# Fitting a minibinder to a bacterial ABC transporter-related protein

The site on this bacterial ABC transporter-related protein poses a mixed chemical problem. Aromatic and aliphatic side chains lie among glutamates, lysines and exposed backbone, so a binder has to cover greasy surface while finding partners for the polar groups it buries.

The target's sequence: MLELENISYKTQEKTILKDISLKFIPGHRYALIGTNGAGKSTIGYLIMGLDGYKPTTGRILLDGKDITNSSVTERAKLGITLMWQEPARFDGMTIETYLTLGGKLPAQKSEIIEALEFVGLNPNIYLKRFVDKTLSGGERKRVELASILLIKPKYVILDEPDSGIDLMSLNIINDIVNYIAQYGGTPIIITHREEMAYNTDYGYLICSGKILMHGPINNVITAFRNSCEACNHPNIPIPGELK

The starting binder has 68 residues, arranged as an N-terminal loop followed by three helices: MRTIRFSEDAGEQGPSFLALKQMMGEFQKNGGLTPEERALYDRVLAASPEDRAEAAAELLERLEERLQ

Predicted complex (target, then binder):
Amino acid sequence: MLELENISYKTQEKTILKDISLKFIPGHRYALIGTNGAGKSTIGYLIMGLDGYKPTTGRILLDGKDITNSSVTERAKLGITLMWQEPARFDGMTIETYLTLGGKLPAQKSEIIEALEFVGLNPNIYLKRFVDKTLSGGERKRVELASILLIKPKYVILDEPDSGIDLMSLNIINDIVNYIAQYGGTPIIITHREEMAYNTDYGYLICSGKILMHGPINNVITAFRNSCEACNHPNIPIPGELK
Amino acid sequence: MRTIRFSEDAGEQGPSFLALKQMMGEFQKNGGLTPEERALYDRVLAASPEDRAEAAAELLERLEERLQ
């Protein structure tokens, strides 16, 4: 189980998170719901241990082990991954080679083809393309999701997976979330849109750096729809939100 | 709901490559690879499928050293 215990996080300019406690039970589908500026993405960054994202107070536990001070690499080796909004480029590496990495050996080309088809990329076009600057942001995200399906991480943080210029359809995102749960993984969707949350089991409503409520997803969506003072307008982003 | 026929196992190289993906994200934000790290990356590109996870682990060790 992945846990955040009494997490607070401050920058020099303001407090971002205020006494956050979260639990992610293996194999369940989670949503972190709130408006832009509520601190949703900061939670993902703290879980991953990104540079500059260390809790001011509190701790992060994985299966009872304190990982609060573990490196990004150590957390990734434990099966925690964040899908970056702008995933890294791998110059000189074909998509076919990239998709063989992290999987079972020998790699089965049929599985690579199925992963590309799953994310809406034509294998006849994309297998020989490079994971470089010639891919659009949307193409690169689809390649990263295909990689995730083949690697099967334990905890998969999807930060606004439907954002960007080349938007992925809700059906593809729902299928990915279901597949992660099917292999025993734990998908965690960070979103400000209730449509993204319907295909999950359990949710946390985040407002102004606090957890207002949590529970079965339908209860959390109802609470999100009814607005809190800090959330002002359900489904309408607040301009200038920090990510 | 779509049916997926991917292999049941994630495989032994999954943890190392998962870590490499995250570390490459960090270094793209922070100035890229050094020439020595690039040489190790080129070994990852050139490795056979069977040797690639071990080559990636070597690159990971060097990237981790630079962050500490």

All structures and effects on binding here come from computer prediction, not laboratory measurement. Mutations are always in the binder, and each variant is built on and compared with the working design, the best one so far.

## 1. Does Gly14Pro + Leu67Ala compromise recognition of the target?

Yes, predicted recognition suffers. Gly14, in the first helix, forms a backbone hydrogen bond with the target's Gly102, whereas proline, which has no amide hydrogen, makes no lasting contact. The binder's loop also loses links to the target's Glu114, Lys152 and Asp175. Position 67, in the third helix, has no stable contact either way, so proline is the likelier culprit. The starting binder remains the working design.

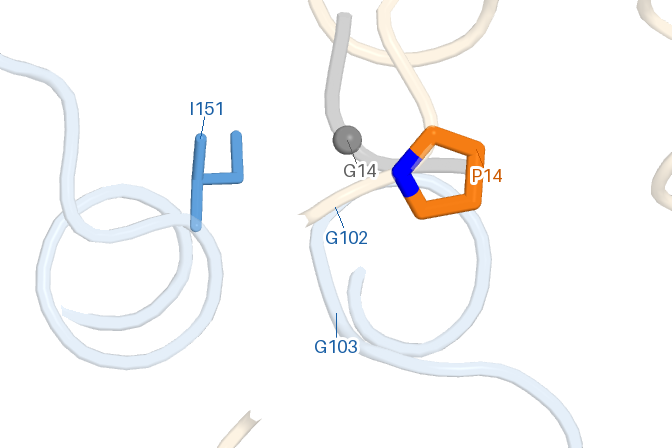
Gly14Pro beside the target's Gly102, Gly103 and Ile151, with the old residue gray, the new one orange and the target's residues blue. Each close-up shows one of several predicted models, with close polar atoms joined by dashes; the text follows the consensus of the predictions, so the two can differ.

## 2. Which direction does affinity move with Pro15Phe + Lys21Leu?

Downward, by prediction. Lys21, in the first helix, lies against the target's Tyr98, forms a salt bridge with Glu144 and hydrogen-bonds to Ser147. Leucine rests on the target's Phe90, Met93 and Tyr98 but cannot make either polar link. Phe15, like the proline before it, leans on the target's Lys77. The binder shifts, and its Arg2 loses hydrogen bonds to the target's backbone. Neither mutation is kept.

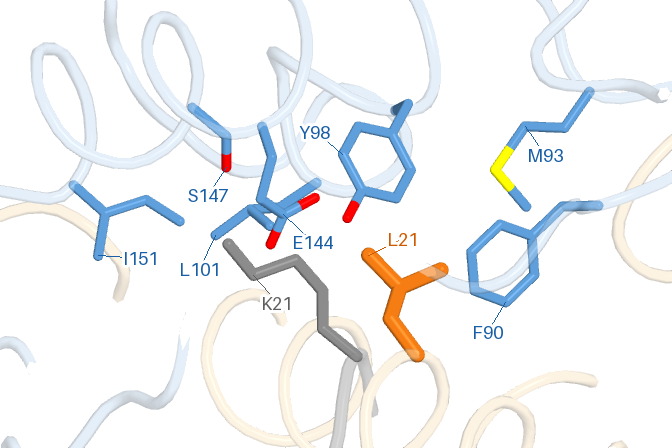
Lys21Leu among the target's Phe90, Met93, Tyr98, Glu144 and Ser147.

## 3. Would you expect Pro15Phe + Ala53Pro to loosen the binder's hold?

No, the modelled hold tightens. Where Pro15 meets only the target's Lys77, phenylalanine now also reaches Leu78, Gly79, Ile151, Pro153 and Lys154, a patch whose nonpolar groups and lysine stems should suit a ring. In the third helix, Pro53 settles on the target's Leu105, where alanine had no stable contact.

Either could explain the gain, which comes despite losing the Gly14 hydrogen bond and the salt bridge from the binder's Arg5 to the target's Glu114. Both join the working design.

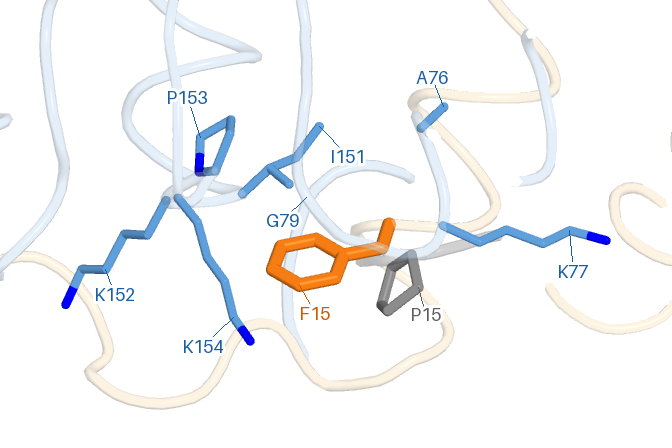
Pro15Phe with the target's Lys77, Gly79, Ile151, Pro153 and Lys154.

## 4. Does Lys21Leu + Pro49Glu compromise recognition?

Yes, severely, in the prediction. Leu21 keeps contact with the target's Phe90 and Tyr98 but gives up Glu144 and Ser147. Position 49, in the third helix, only grazes the target with either side chain. The binder's Glu26 also hydrogen-bonds to the backbone of the target's Asp51, bringing like charges together. The lost lysine interactions seem the likeliest cause, and the pair is dropped.

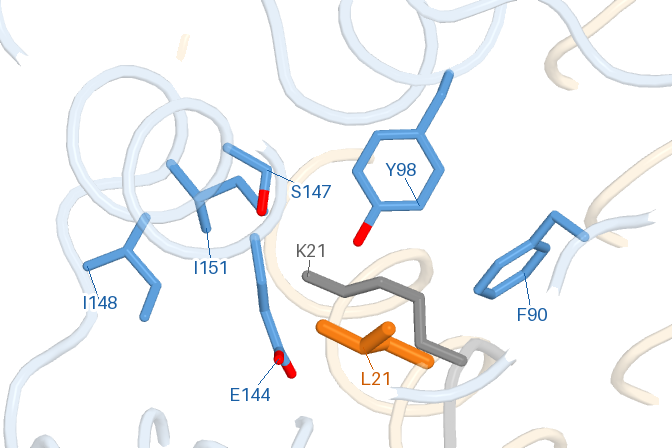
Lys21Leu near the target's Phe90, Tyr98, Glu144 and Ser147.

## 5. Where does affinity go with Arg2Asp + Tyr41Lys?

Predicted affinity falls steeply, and no reliable bound structure emerges. In the working design, Arg2 in the loop lies on the target's Phe118 and hydrogen-bonds to the backbone of Glu117 and Phe118. Tyr41, in the second helix, does much the same at the target's Phe90 and Asp91. Aspartate brings negative charge toward a glutamate and lysine lacks the ring, so either might be responsible. Both are discarded.

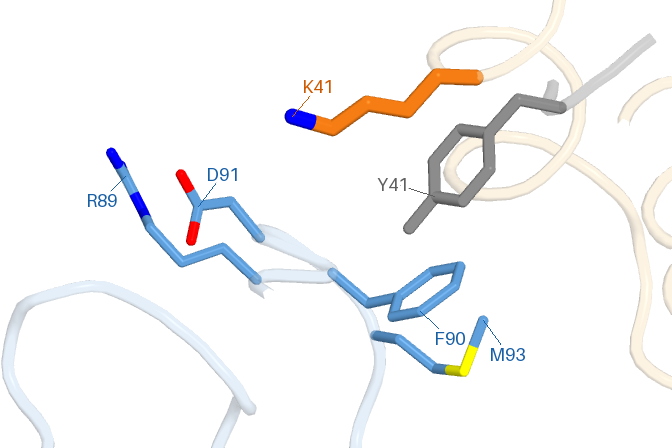
Tyr41Lys beside the target's Arg89, Phe90, Asp91 and Met93.

## 6. Would Arg5Asn + Glu50Leu loosen the hold?

Yes, the computed hold is far looser. Arg5 in the loop only brushes the target's Glu114, and asparagine makes no stable contact. Position 50, in the third helix, has none before or after. The binder's Glu64 loses a hydrogen bond to the target's Thr73, but the contacts hardly account for so large a drop. The working design stands.

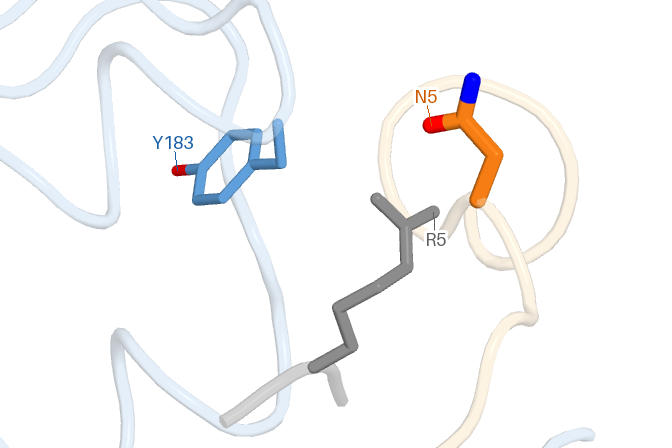
Arg5Asn and the target's Tyr183, with the old binder laid onto the new pose.

## 7. Does Lys21Leu + Glu26Gly compromise recognition?

Yes, predicted recognition drops sharply, leaving no trustworthy placement for the binder. Leucine again removes the charge that pairs with the target's Glu144. Glu26 merely skims the target's Leu50, but glycine there could destabilize the first helix, which carries much of the interface. Neither is retained.

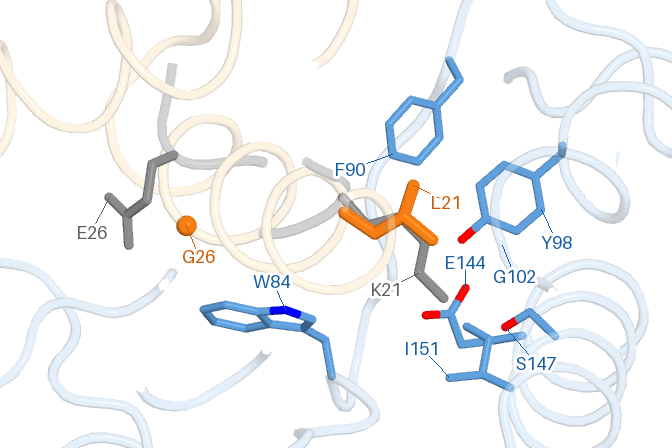
Lys21Leu + Glu26Gly with the target's Trp84, Phe90, Tyr98, Glu144 and Ser147.

## 8. Which way does affinity move with Lys21Leu + Lys29Phe?

Far downward in the model, with no dependable bound arrangement. Lys29, in the first helix, has no lasting target contact in the working design, while Lys21 has its salt bridge and hydrogen bond. That points toward position 21, although the new phenylalanine may do harm too. The variant is set aside.

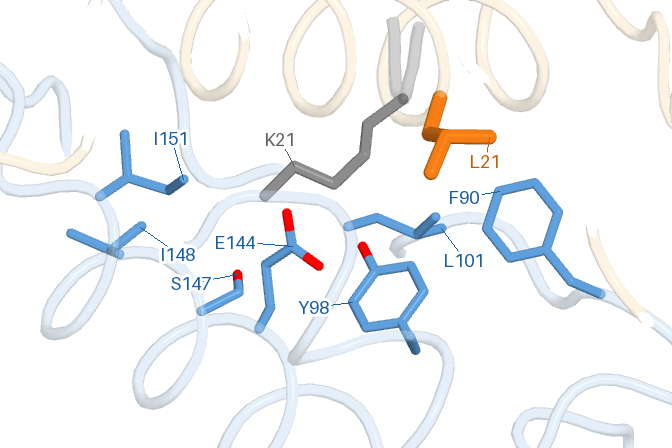
Lys21Leu amid the target's Phe90, Tyr98, Leu101, Glu144 and Ser147.

## 9. Would you expect Tyr41Phe + Glu50Asp to loosen the hold?

Yes, it is predicted to loosen greatly. Phe41 still lies on the target's Phe90 and also meets Met93, but without a hydroxyl it cannot hydrogen-bond to the backbone of Phe90 and Asp91. Position 50 again makes no stable contact. A ring alone appears insufficient at 41, though aspartate could also weaken the third helix. Neither mutation goes forward.

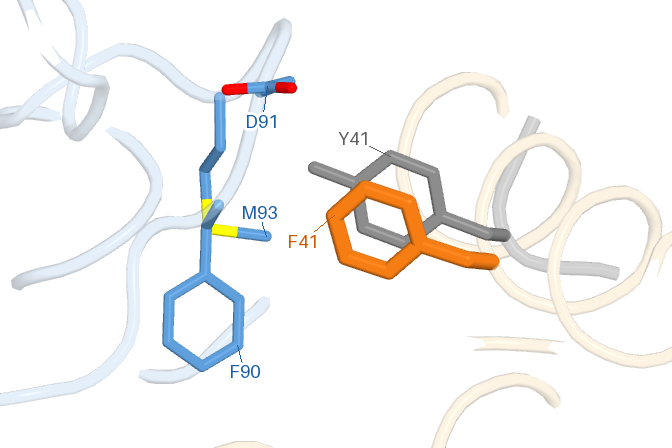
Tyr41Phe against the target's Phe90, Asp91 and Met93.

## 10. Is recognition compromised by Ala10Pro + Lys29Phe?

Yes, heavily: the prediction yields no credible complex. Ala10 sits in the loop, against the target's Ile151, and proline may restrict the path that loop can take. Lys29 has no stable contact to lose, but both variants with phenylalanine there fare poorly, so the blame cannot be divided. The working design is unchanged.

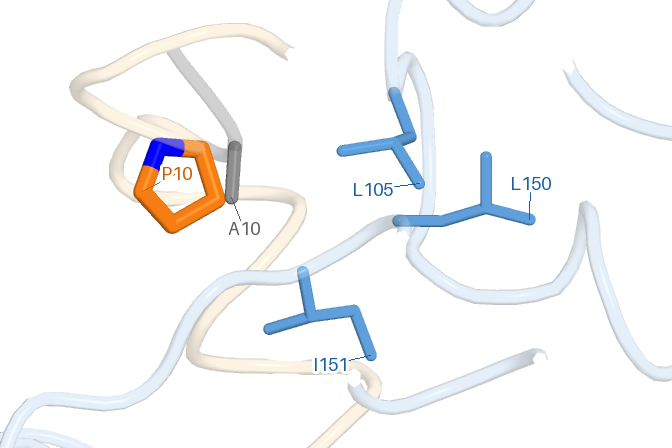
Ala10Pro near the target's Leu105, Leu150 and Ile151.

## 11. Which direction does affinity take with Lys21Arg + Leu45Phe?

Sharply downward, as computed, and the binder's position becomes uncertain. Arginine preserves the charge at 21, but its broad tip may not fit where lysine reaches the target's Glu144 and Ser147. Leu45, in the second helix, rests on the target's Gly92 and Met93, where a ring could be too bulky. Either misfit is plausible, and both mutations are left behind.

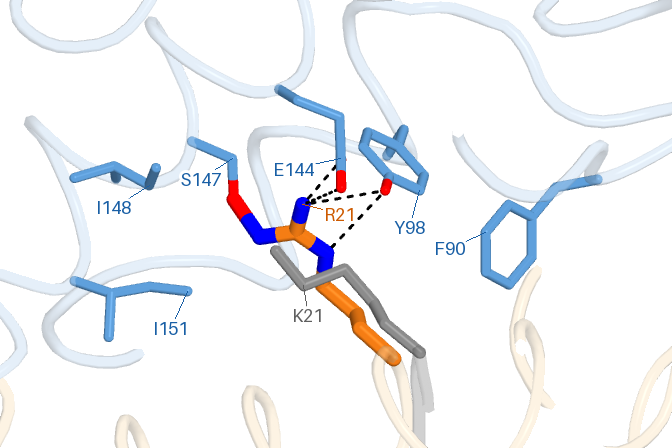
Lys21Arg among the target's Phe90, Tyr98, Glu144 and Ser147.

## 12. Would Glu26Asp + Leu45Tyr loosen the binder's grip?

Yes, the modelled grip is much weaker, again without a convincing complex. A second aromatic replacement for Leu45 suggests limited room against the target's Gly92 and Met93. However, aspartate is a poorer helix former than glutamate, so position 26 may contribute despite its marginal contact with the target's Leu50. Neither is adopted.

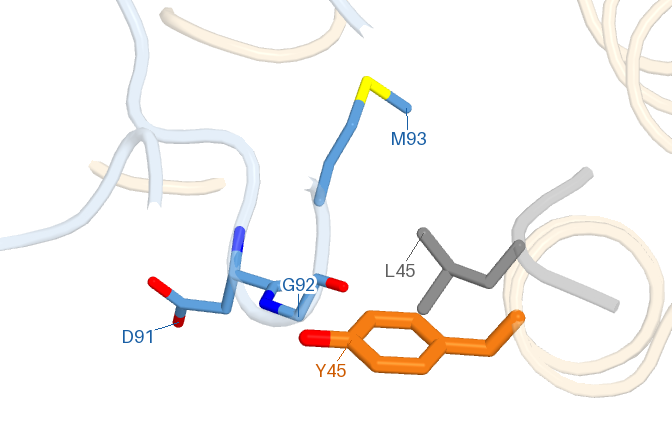
Leu45Tyr by the target's Asp91, Gly92 and Met93, with the variant laid onto the earlier design's pose.

## 13. Does Pro49Glu + Leu67Ala compromise recognition?

No, predicted recognition improves. Pro49 only grazes the target's Leu105, whereas glutamate lies along Leu105 and Ala107 and hydrogen-bonds to the Ala107 backbone, a good match for an exposed loop. Ala67 gives up a faint contact with the target's Val72, and the binder's Phe17 gains one with the target's Phe90.

Glutamate offers the more visible explanation, but neither mutation is tested alone. Each appeared earlier in a losing pair, which shows how a partner can obscure a mutation's value. Both enter the working design.

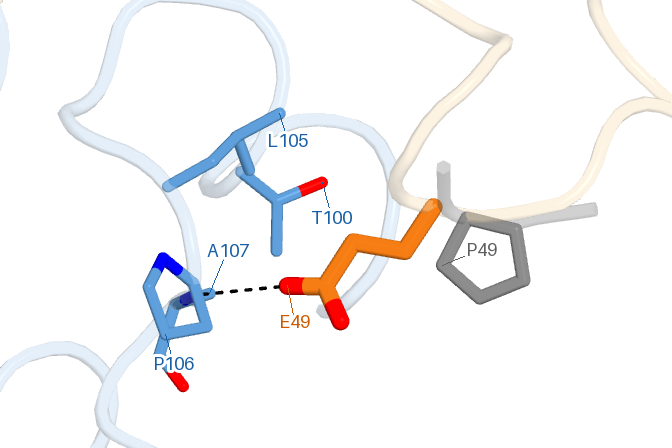
Pro49Glu alongside the target's Thr100, Leu105, Pro106 and Ala107.

## 14. Which way does affinity go with Lys21Leu + Arg38Lys?

Steeply downward, by prediction. Leu21 touches the target's Phe90 and Tyr98 but loses Glu144 and Ser147, and the binder's Phe15 slips off the target's Leu78 and Pro153. The swap at 38, in the second helix, is conservative and involves no stable contact, making this the clearest hint that Lys21 matters. The pair is rejected.

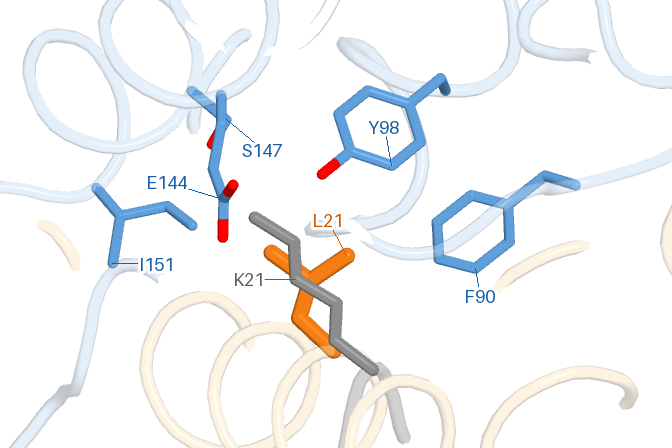
Lys21Leu facing the target's Phe90, Tyr98, Glu144, Ser147 and Ile151.

## 15. Would you expect Gly14Pro + Leu20Met to loosen the hold?

Yes, the computed hold slackens greatly. Both residues at 14 only skim the target around Gly102, and position 20, in the same helix, has no stable contact either way. Yet the binder's Phe6 loses the target's Glu111 and Leu150, and its Phe17 loses Phe90. With the Gly14 hydrogen bond already gone, proline may instead be disturbing the backbone. Neither change stays.

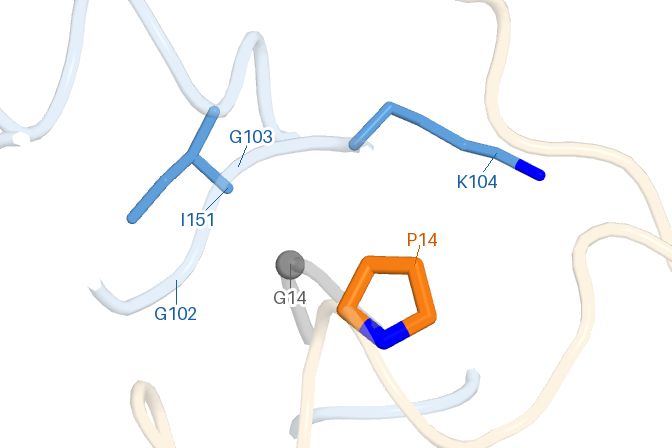
Gly14Pro next to the target's Gly102, Gly103, Lys104 and Ile151.

## 16. Does Gly14Pro + Glu26Gly compromise recognition?

Yes, predicted recognition is much poorer. Pro14 now rests on the target's Lys104, and Gly26 brushes Leu50 and Trp84 where glutamate had no lasting contact. The binder shifts, pulling its Arg2 and Ile4 off the target's Phe118. Both mutations could alter the first helix's shape, and neither is kept.

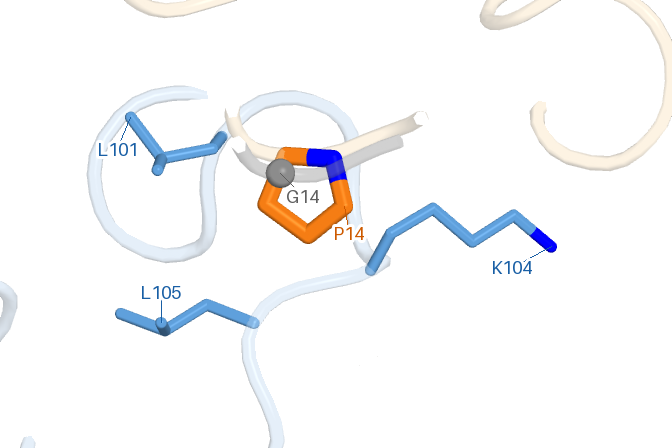
Gly14Pro with the target's Leu101, Lys104 and Leu105, the old binder laid onto the new pose.

## 17. Which direction does affinity move with Lys21Leu + Glu26Gly in the current working design?

Far downward, in the model. Leu21 trades the target's Glu144 and Ser147 for Phe90 and Met93, while Gly26 just skims Trp84. The binder shifts, and its Arg2 and Ile4 leave the target's Phe118. A new salt bridge from the binder's Glu12 to the target's Lys77 apparently cannot compensate. The variant is dropped.

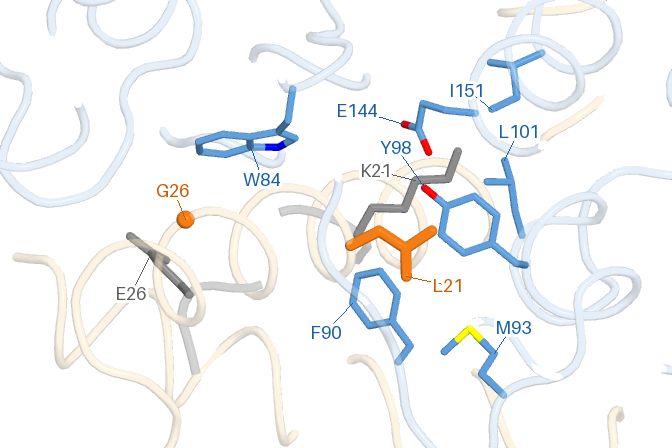
Lys21Leu + Glu26Gly with the target's Trp84, Phe90, Met93, Tyr98 and Glu144.

## What this target wants from a binder

The best design is variant 13, carrying Pro15Phe + Pro49Glu + Ala53Pro + Leu67Ala. It is predicted to bind far better than the starting binder, with a confidently modelled interface.

Its sequence: MRTIRFSEDAGEQGFSFLALKQMMGEFQKNGGLTPEERALYDRVLAASEEDRPEAAAELLERLEERAQ

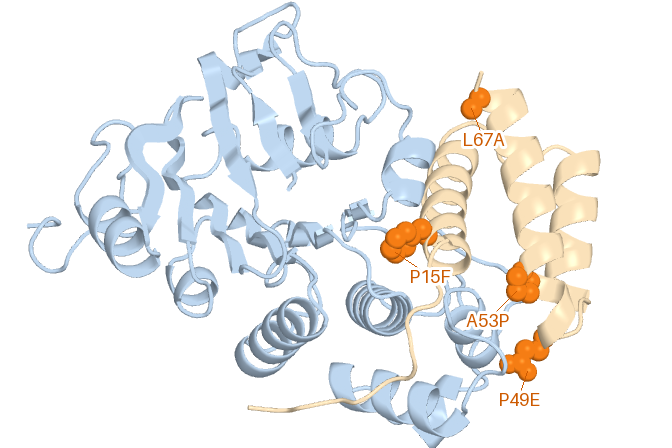
The whole final complex, with the target pale blue, the binder pale orange and the side chains that differ from the start as orange spheres.

The predictions favor nonpolar coverage combined with precisely placed polar groups. In the first helix, that means phenylalanine at 15 over the target's Lys77, Ile151 and Pro153, and lysine at 21 reaching Glu144 and Ser147. In the second, they favor tyrosine at 41, bonded to the target's Phe90 and Asp91 backbone, and leucine at 45. In the third, Glu49 and Pro53 meet the target's loop around Leu105.

Arg2, Ile4 and Phe6 in the binder's loop cover the target's Phe118, Leu149 and Tyr179, while the binder's Phe17, Leu18 and Gln22 add contacts along the first helix. Of these, only Arg2 was ever mutated.

The predictions disfavor replacing Lys21 or Tyr41, even with close relatives, as well as rings at 29 or 45, proline at 10 or 14, and glycine or aspartate at 26. Because every mutation came with a partner, these preferences are inferences, best supported at position 21.